Q: The target is a protein named Repressor, with the sequence: MFPNAERYNHSTEYANKLVDRIGQTPAWIALRIGVTEKRMRYILAGSRTIKGDTTEILMSYAEQFCLESLAAEAKAAKDRARSKAATPASDV

The starting minibinder is: SEEEETDEEARRYAREYALLLRFLVRRGESGGELSAKDLRRVAELVEEMGAVTTAAQLRRLRRELRRLARKYPVFRDVLAALQ

Predicted structure:
């Protein structure tokens, strides 16, 4: 059973929340997940408009998976840094 | 289903698989749990997925991915999401 497929949430709000958690530029993230920066920016905007024609742009499940993984890595890195700062190695 | 896939559908699925596999290769290179042999096989799959033009090609590559999914649960999630 693969419960993660049931949790697919491609909303623009969620994509922006994930990017905020990652704490990196759209360009940095796009490179890491293998999409163009332009596509990453469209995902975060939720749409693209060309000459007055607006099309909704939503991340795919593959893109959601990659963003979630990067966000988890960023959280883990922040947790390690906070732990280190709160308990410095001062045993002498 | 995979027996009803057109070549166009296979190309779309292959792009999604390539994205996920490429991402996982980077994680393996950064200290993931894949064996060196399996990491090399996944890297080869990324290249082959990028070259898919037919449904028969995708079916062959899916079989290889299913074998990897038996060893590494993360690939099960990938298969489920794209089927």
């Amino acid at each position: 059973m693969f419960p993660n497929a049931e949790r697919y949430n491609h909303s623009t709000e969620y994509a922006n929340k994930l990017v905020d958690r990652i704490g990196q530029t759209p360009a940095w993230i796009a490179l890491r997940i293998g999409v163009t920066e332009k596509r990453m920016r469209y995902i975060l905007a939720g749409s693209r408009t060309i000459k007055g024609d607006t099309t909704e742009i939503l991340m795919s499940y593959a893109e959601q998976f990659c963003l979630e993984s990067l966000a988890a890595e960023a959280k883990a890195a922040k947790d390690r840094a906070r732990s280190k700062a709160a308990t410095p190695a001062s045993d002498v | 289903s995979e027996e009803e896939e057109t070549d166009e559908e296979a190309r779309r699925y292959a792009r999604e698989y390539a994205l996920l596999l490429r991402f996982l290769v980077r994680r393996g290179e950064s200290g993931g749990e894949l064996s060196a042999k399996d990491l090399r096989r996944v890297a080869e799959l990324v290249e082959e997925m990028g070259a898919v033009t037919t449904a028969a090609q995708l079916r062959r590559l899916r079989r290889e991915l299913r074998r990897l999914a038996r060893k590494y649960p993360v690939f099960r999630d990938v298969l489920a999401a794209l089927q």

A: All structures and effects on binding described here come from a prediction model, not from laboratory tests.

Q: What does E16K do to the binder?

A: Predicted affinity falls sharply. Glu16, in the binder's first helix, hydrogen-bonds to target Ser60, whereas the lysine mutant cannot be placed reliably on the target. Lysine reverses the charge and cannot accept a hydrogen bond, which may explain the loss.

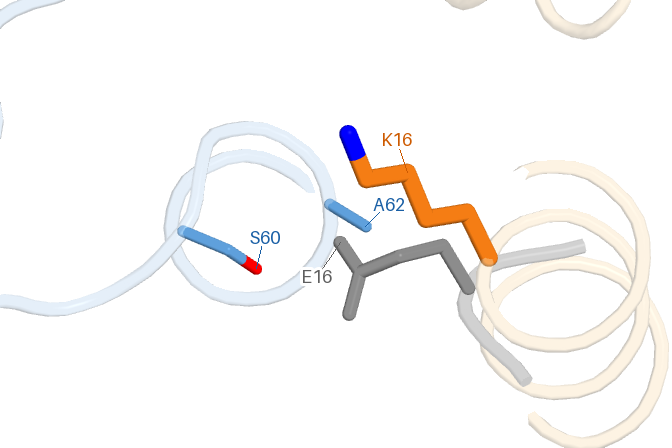
E16K beside target Ser60 and Ala62, with the old side chain gray, the new one orange and target residues blue, as in every close-up. In every panel, a dashed line is a polar contact in that particular model; the text counts only contacts that most of the models share.

Q: What about R76K, in the fourth helix?

A: The modelled interaction is about as strong as before. The binder shifts on the target, but neither arginine nor lysine makes a lasting contact from here. The starting sequence remains the best design so far.

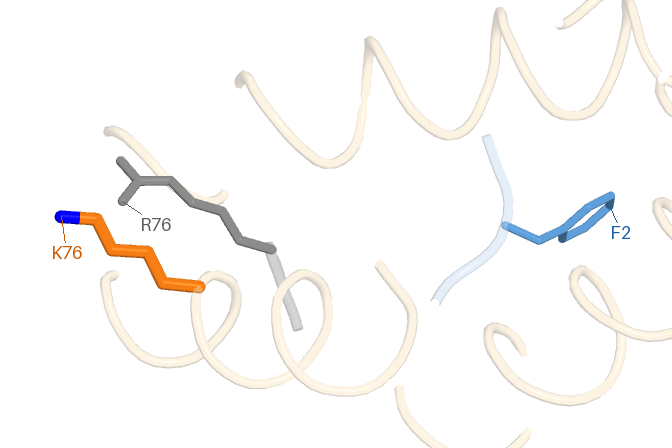
R76K, shown with target Phe2.

Q: How does R22V fare?

A: The modelled interface deteriorates, and the binder's placement becomes uncertain. Arg22, in the first helix, has no consistent target contact in the starting design, so the contacts do not explain this. Valine's poor fit to helices, or the lost positive charge, could contribute.

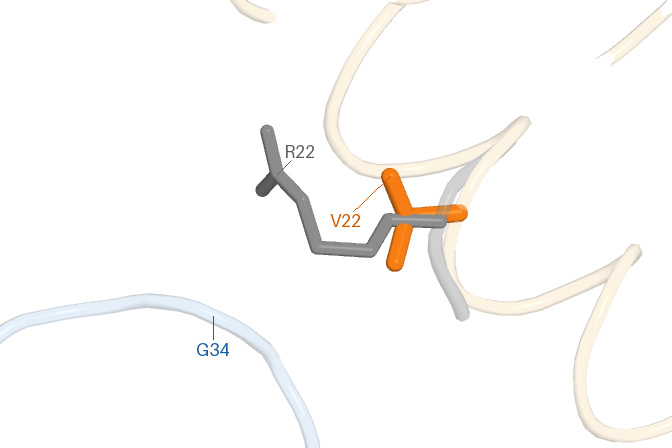
R22V, shown with target Gly34.

Q: And R76Y?

A: Predicted affinity is essentially unchanged. The aromatic ring finds no regular partner on the target, just as arginine and lysine do not, so this position appears to contribute little.

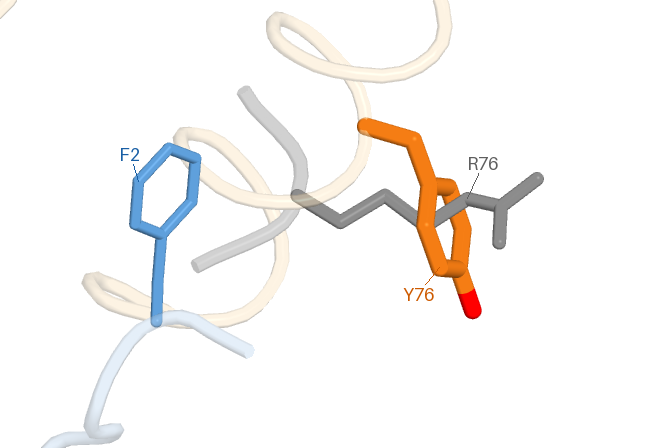
R76Y, shown with target Phe2.

Q: What happens with R27H?

A: The modelled interface holds level. Binder Arg27, toward the end of the first helix, only grazes target Ser69 and Glu73. Histidine forms a hydrogen bond to Glu73, but this brings no clear advantage and the mutation is not kept.

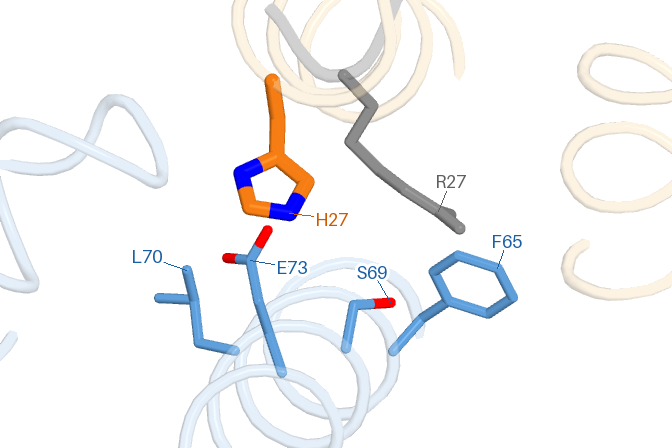
R27H among target Phe65, Ser69, Leu70 and Glu73.

Q: What is the effect of L19A?

A: The modelled interaction gets much weaker. Leu19, in the first helix, rests against target Ala62, and with alanine the binder has no dependable position. A methyl group is probably too short to cover that small nonpolar patch.

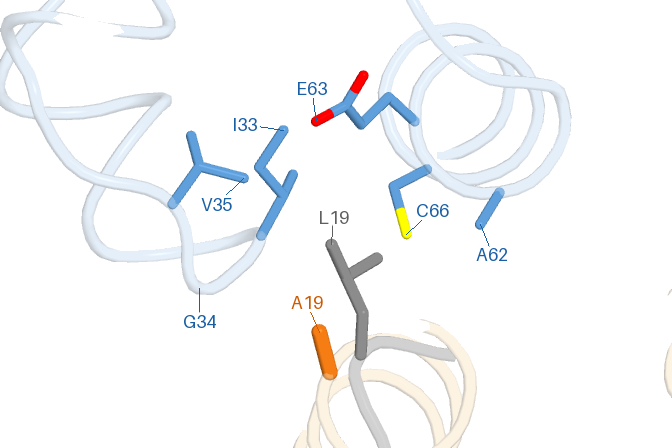
L19A laid onto the earlier design's pose, near target Ile33, Gly34, Val35, Ala62, Glu63 and Cys66.

Q: How about F23I?

A: Predicted affinity falls. Binder Phe23, one helical turn beyond Leu19, lies against target Arg32, Ile33, Cys66, Ser69 and Leu70. Isoleucine leaves the docking uncertain. It is also hydrophobic, but its shorter, branched shape probably cannot span the same surface.

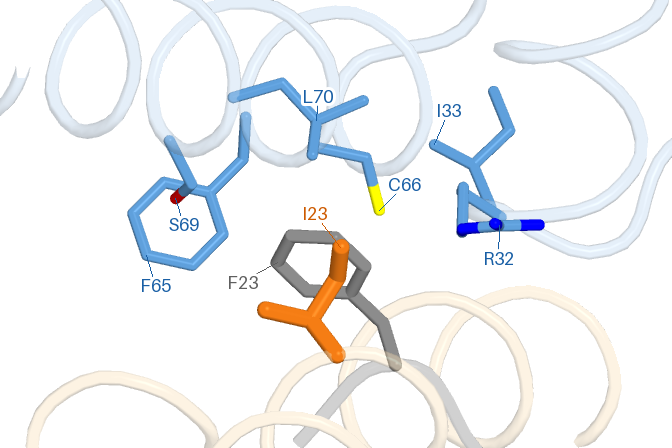
F23I among target Arg32, Ile33, Phe65, Cys66, Ser69 and Leu70.

Q: What does E16N give?

A: A large drop in predicted affinity. No reliable complex emerges to preserve the hydrogen bond to target Ser60. Asparagine is polar but shorter and neutral, so together with the lysine mutant it suggests that glutamate's charge, perhaps along with its reach, matters here.

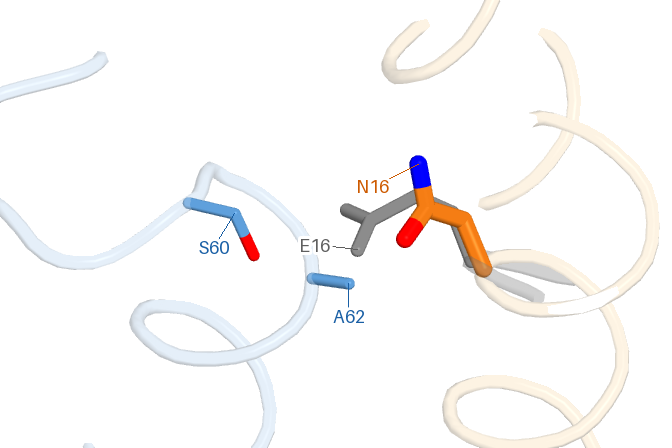
E16N laid onto the earlier design's pose, beside target Ser60 and Ala62.

Q: And R27I?

A: The modelled interaction gets weaker. Arginine's light contact with target Ser69 and Glu73 gives way to an ill-defined binding position. Since histidine is tolerated, these polar neighbours may prefer a side chain capable of hydrogen bonding.

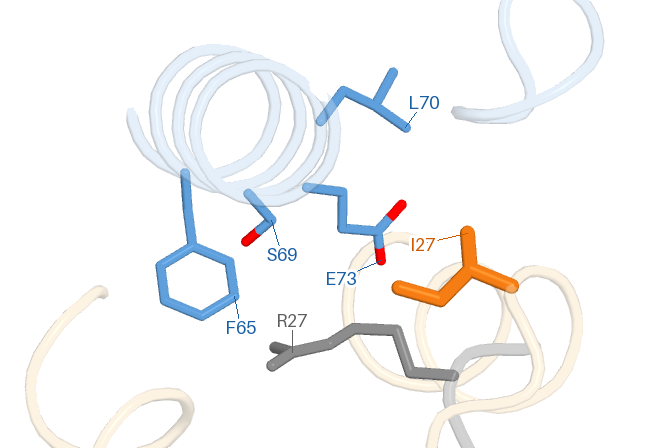
R27I among target Phe65, Ser69, Leu70 and Glu73.

Q: What comes of L19G?

A: The modelled interface deteriorates badly. Glycine removes the side chain that covers target Ala62, and the binder again lacks a settled placement. As with alanine, lost nonpolar bulk is the likely cause, and glycine may also loosen the helix.

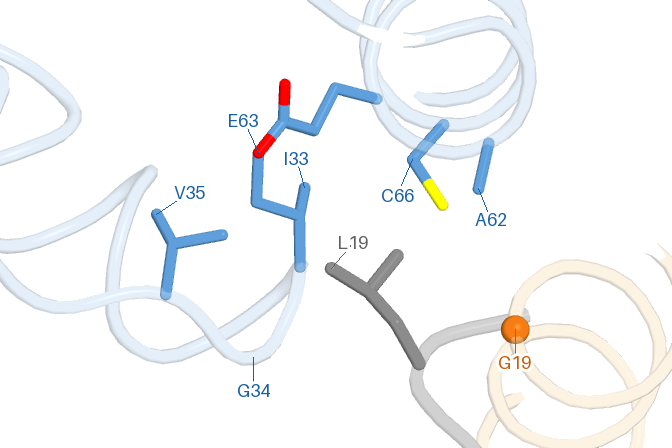
L19G near target Ile33, Gly34, Val35, Ala62, Glu63 and Cys66.

Q: Does A14S make a difference?

A: Predicted affinity stays about where it is. Neither alanine nor serine at this first-helix position engages the target. Binder Arg27 now leans on target Glu73, without evident benefit, so the starting sequence is still the best design so far.

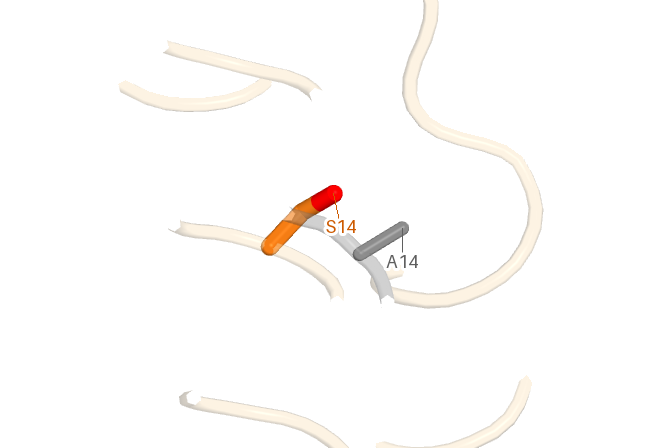
A14S, with no target residue close enough to be drawn.

Q: How does F23N turn out?

A: Predicted affinity falls steeply. The ring's broad contact with the target, including Ile33, Cys66 and Leu70, is gone, and no trustworthy arrangement replaces it. Asparagine may be too short either to fill that space or to reach a useful polar partner.

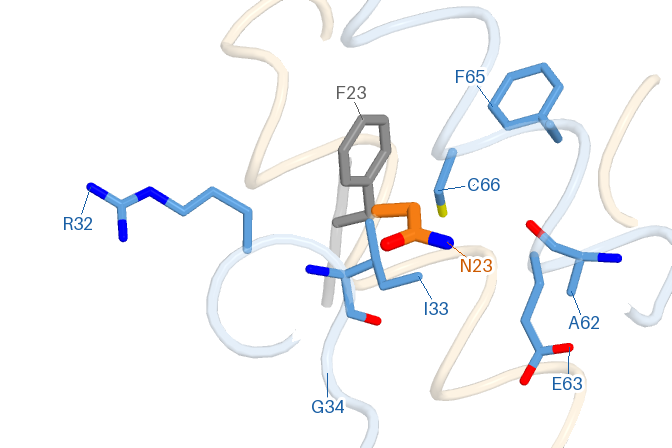
F23N laid onto the earlier design's pose, near target Arg32, Ile33, Gly34, Ala62, Glu63, Phe65 and Cys66.

Q: And F23E?

A: The modelled interface improves, making this the best design so far. The binder shifts, and Glu23 gives up the ring's contacts with target Arg32, Ile33 and Leu70. It lies along Phe65, Cys66 and Ser69 and hydrogen-bonds to Ser69, although it sits close to the like-charged target Glu73.

Elsewhere, binder Leu19 reaches target Gly34, Arg22 hydrogen-bonds to the backbone of target Leu31, and Arg26 forms a salt bridge with target Glu73. Glutamate, longer than asparagine and polar unlike isoleucine, seems to support a different fit, and the gain may come from that whole rearrangement.

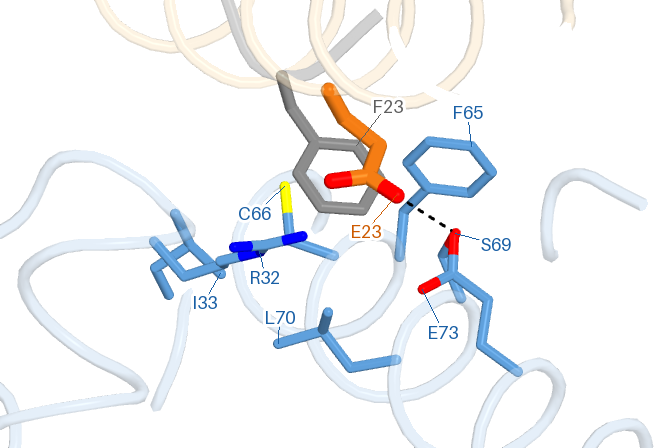
F23E among target Arg32, Ile33, Phe65, Cys66, Ser69, Leu70 and Glu73.

Q: With F23E carried forward, what does L20I do?

A: Predicted affinity rises substantially, and F23E/L20I becomes the best design so far. Leu20, in the first helix, touches target Phe2, Ala62 and Phe65. Isoleucine keeps the latter two and trades Phe2 for Tyr61. Binder Leu24 and Val74 also gain contact with target Phe65, while binder Val78 loses target Phe2. Branching closer to the backbone probably lets these nonpolar side chains nest more snugly around the Phe65 ring.

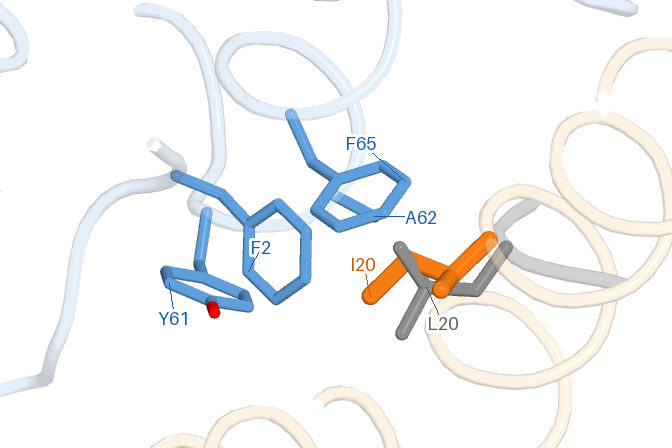
L20I among target Phe2, Tyr61, Ala62 and Phe65.

Q: What does R22E do on top of F23E/L20I?

A: The modelled interaction gets far weaker. Binder Arg22 now donates a hydrogen bond to the backbone of target Arg32. Glutamate cannot do that, and the binder's position becomes doubtful. Valine is also unfavorable here, even before that bond appears, so arginine's charge or length may matter beyond this one contact.

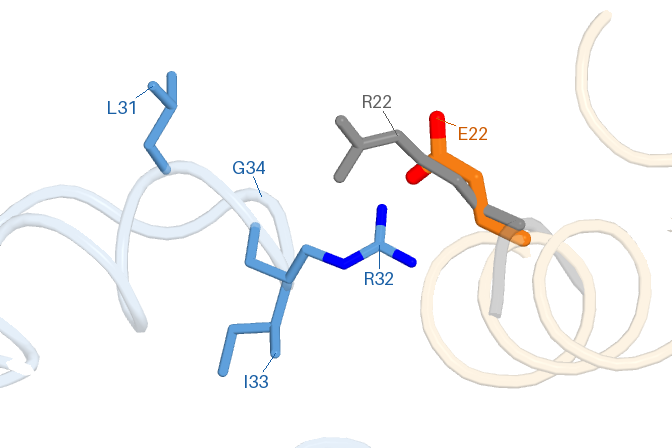
R22E laid onto the earlier design's pose, near target Leu31, Arg32, Ile33 and Gly34.

Q: And R27I in the F23E/L20I design?

A: Predicted affinity falls. Binder Arg27 hydrogen-bonds to target Ser69 in this design, whereas isoleucine contacts target Phe2, as binder Leu24 and Glu33 now do too. These additions apparently fail to make up for the lost polar contact, consistent with the earlier results at this position.

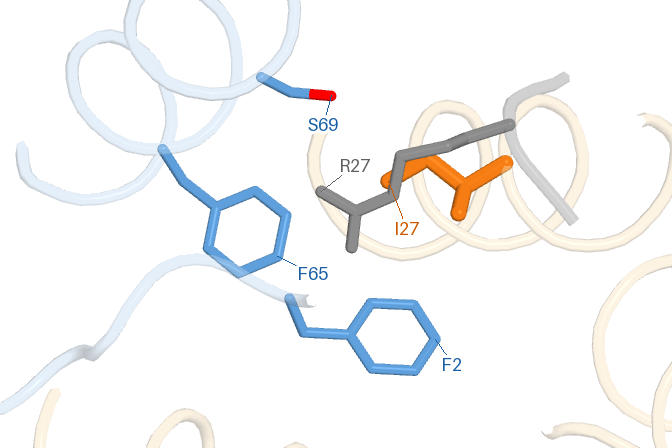
R27I near target Phe2, Phe65 and Ser69.

Q: Which design is best overall?

A: It is F23E/L20I, whose modelled interface is confidently placed and much improved over the start: SEEEETDEEARRYAREYALILRELVRRGESGGELSAKDLRRVAELVEEMGAVTTAAQLRRLRRELRRLARKYPVFRDVLAALQ

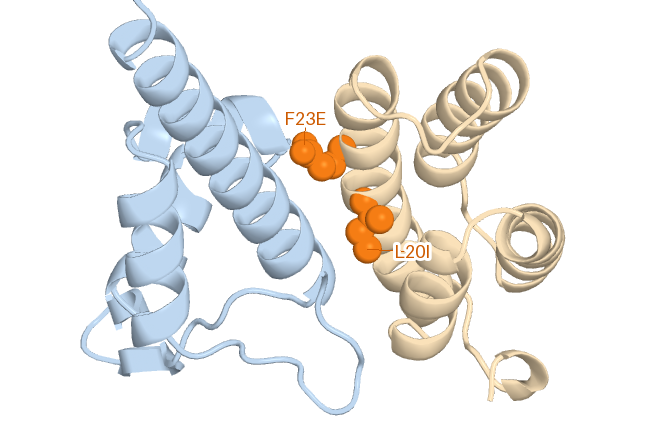
The whole final complex, with the target pale blue, the binder pale orange and the side chains changed from the start as orange spheres.

Q: What does this target want from a binder?

A: The predictions favor a helix that lays nonpolar side chains over target Tyr61, Ala62 and Phe65, with polar contacts on either side. Binder position 19 calls for bulk such as leucine, covering target Gly34, Val35 and Ala62, and position 20 does better with isoleucine than leucine. Binder Leu24 and Val74 surround target Phe65, while Ala81 and Leu82 meet target Tyr61, though no mutant probes these four.

Among the polar positions, the predictions favor binder Glu16 for hydrogen bonds to target Ser60 and the Ala62 backbone, Arg22 for the target Arg32 backbone, and Glu23 and Arg27 for target Ser69. Binder Arg26, also unprobed, pairs with target Glu73 despite lying near the positive target Arg32. The mutations tried at binder positions 14 and 76 matter little.

The predictions argue against shrinking binder Leu19, reversing or removing the charge of Glu16 or Arg22, placing isoleucine or asparagine at position 23, and putting isoleucine at position 27.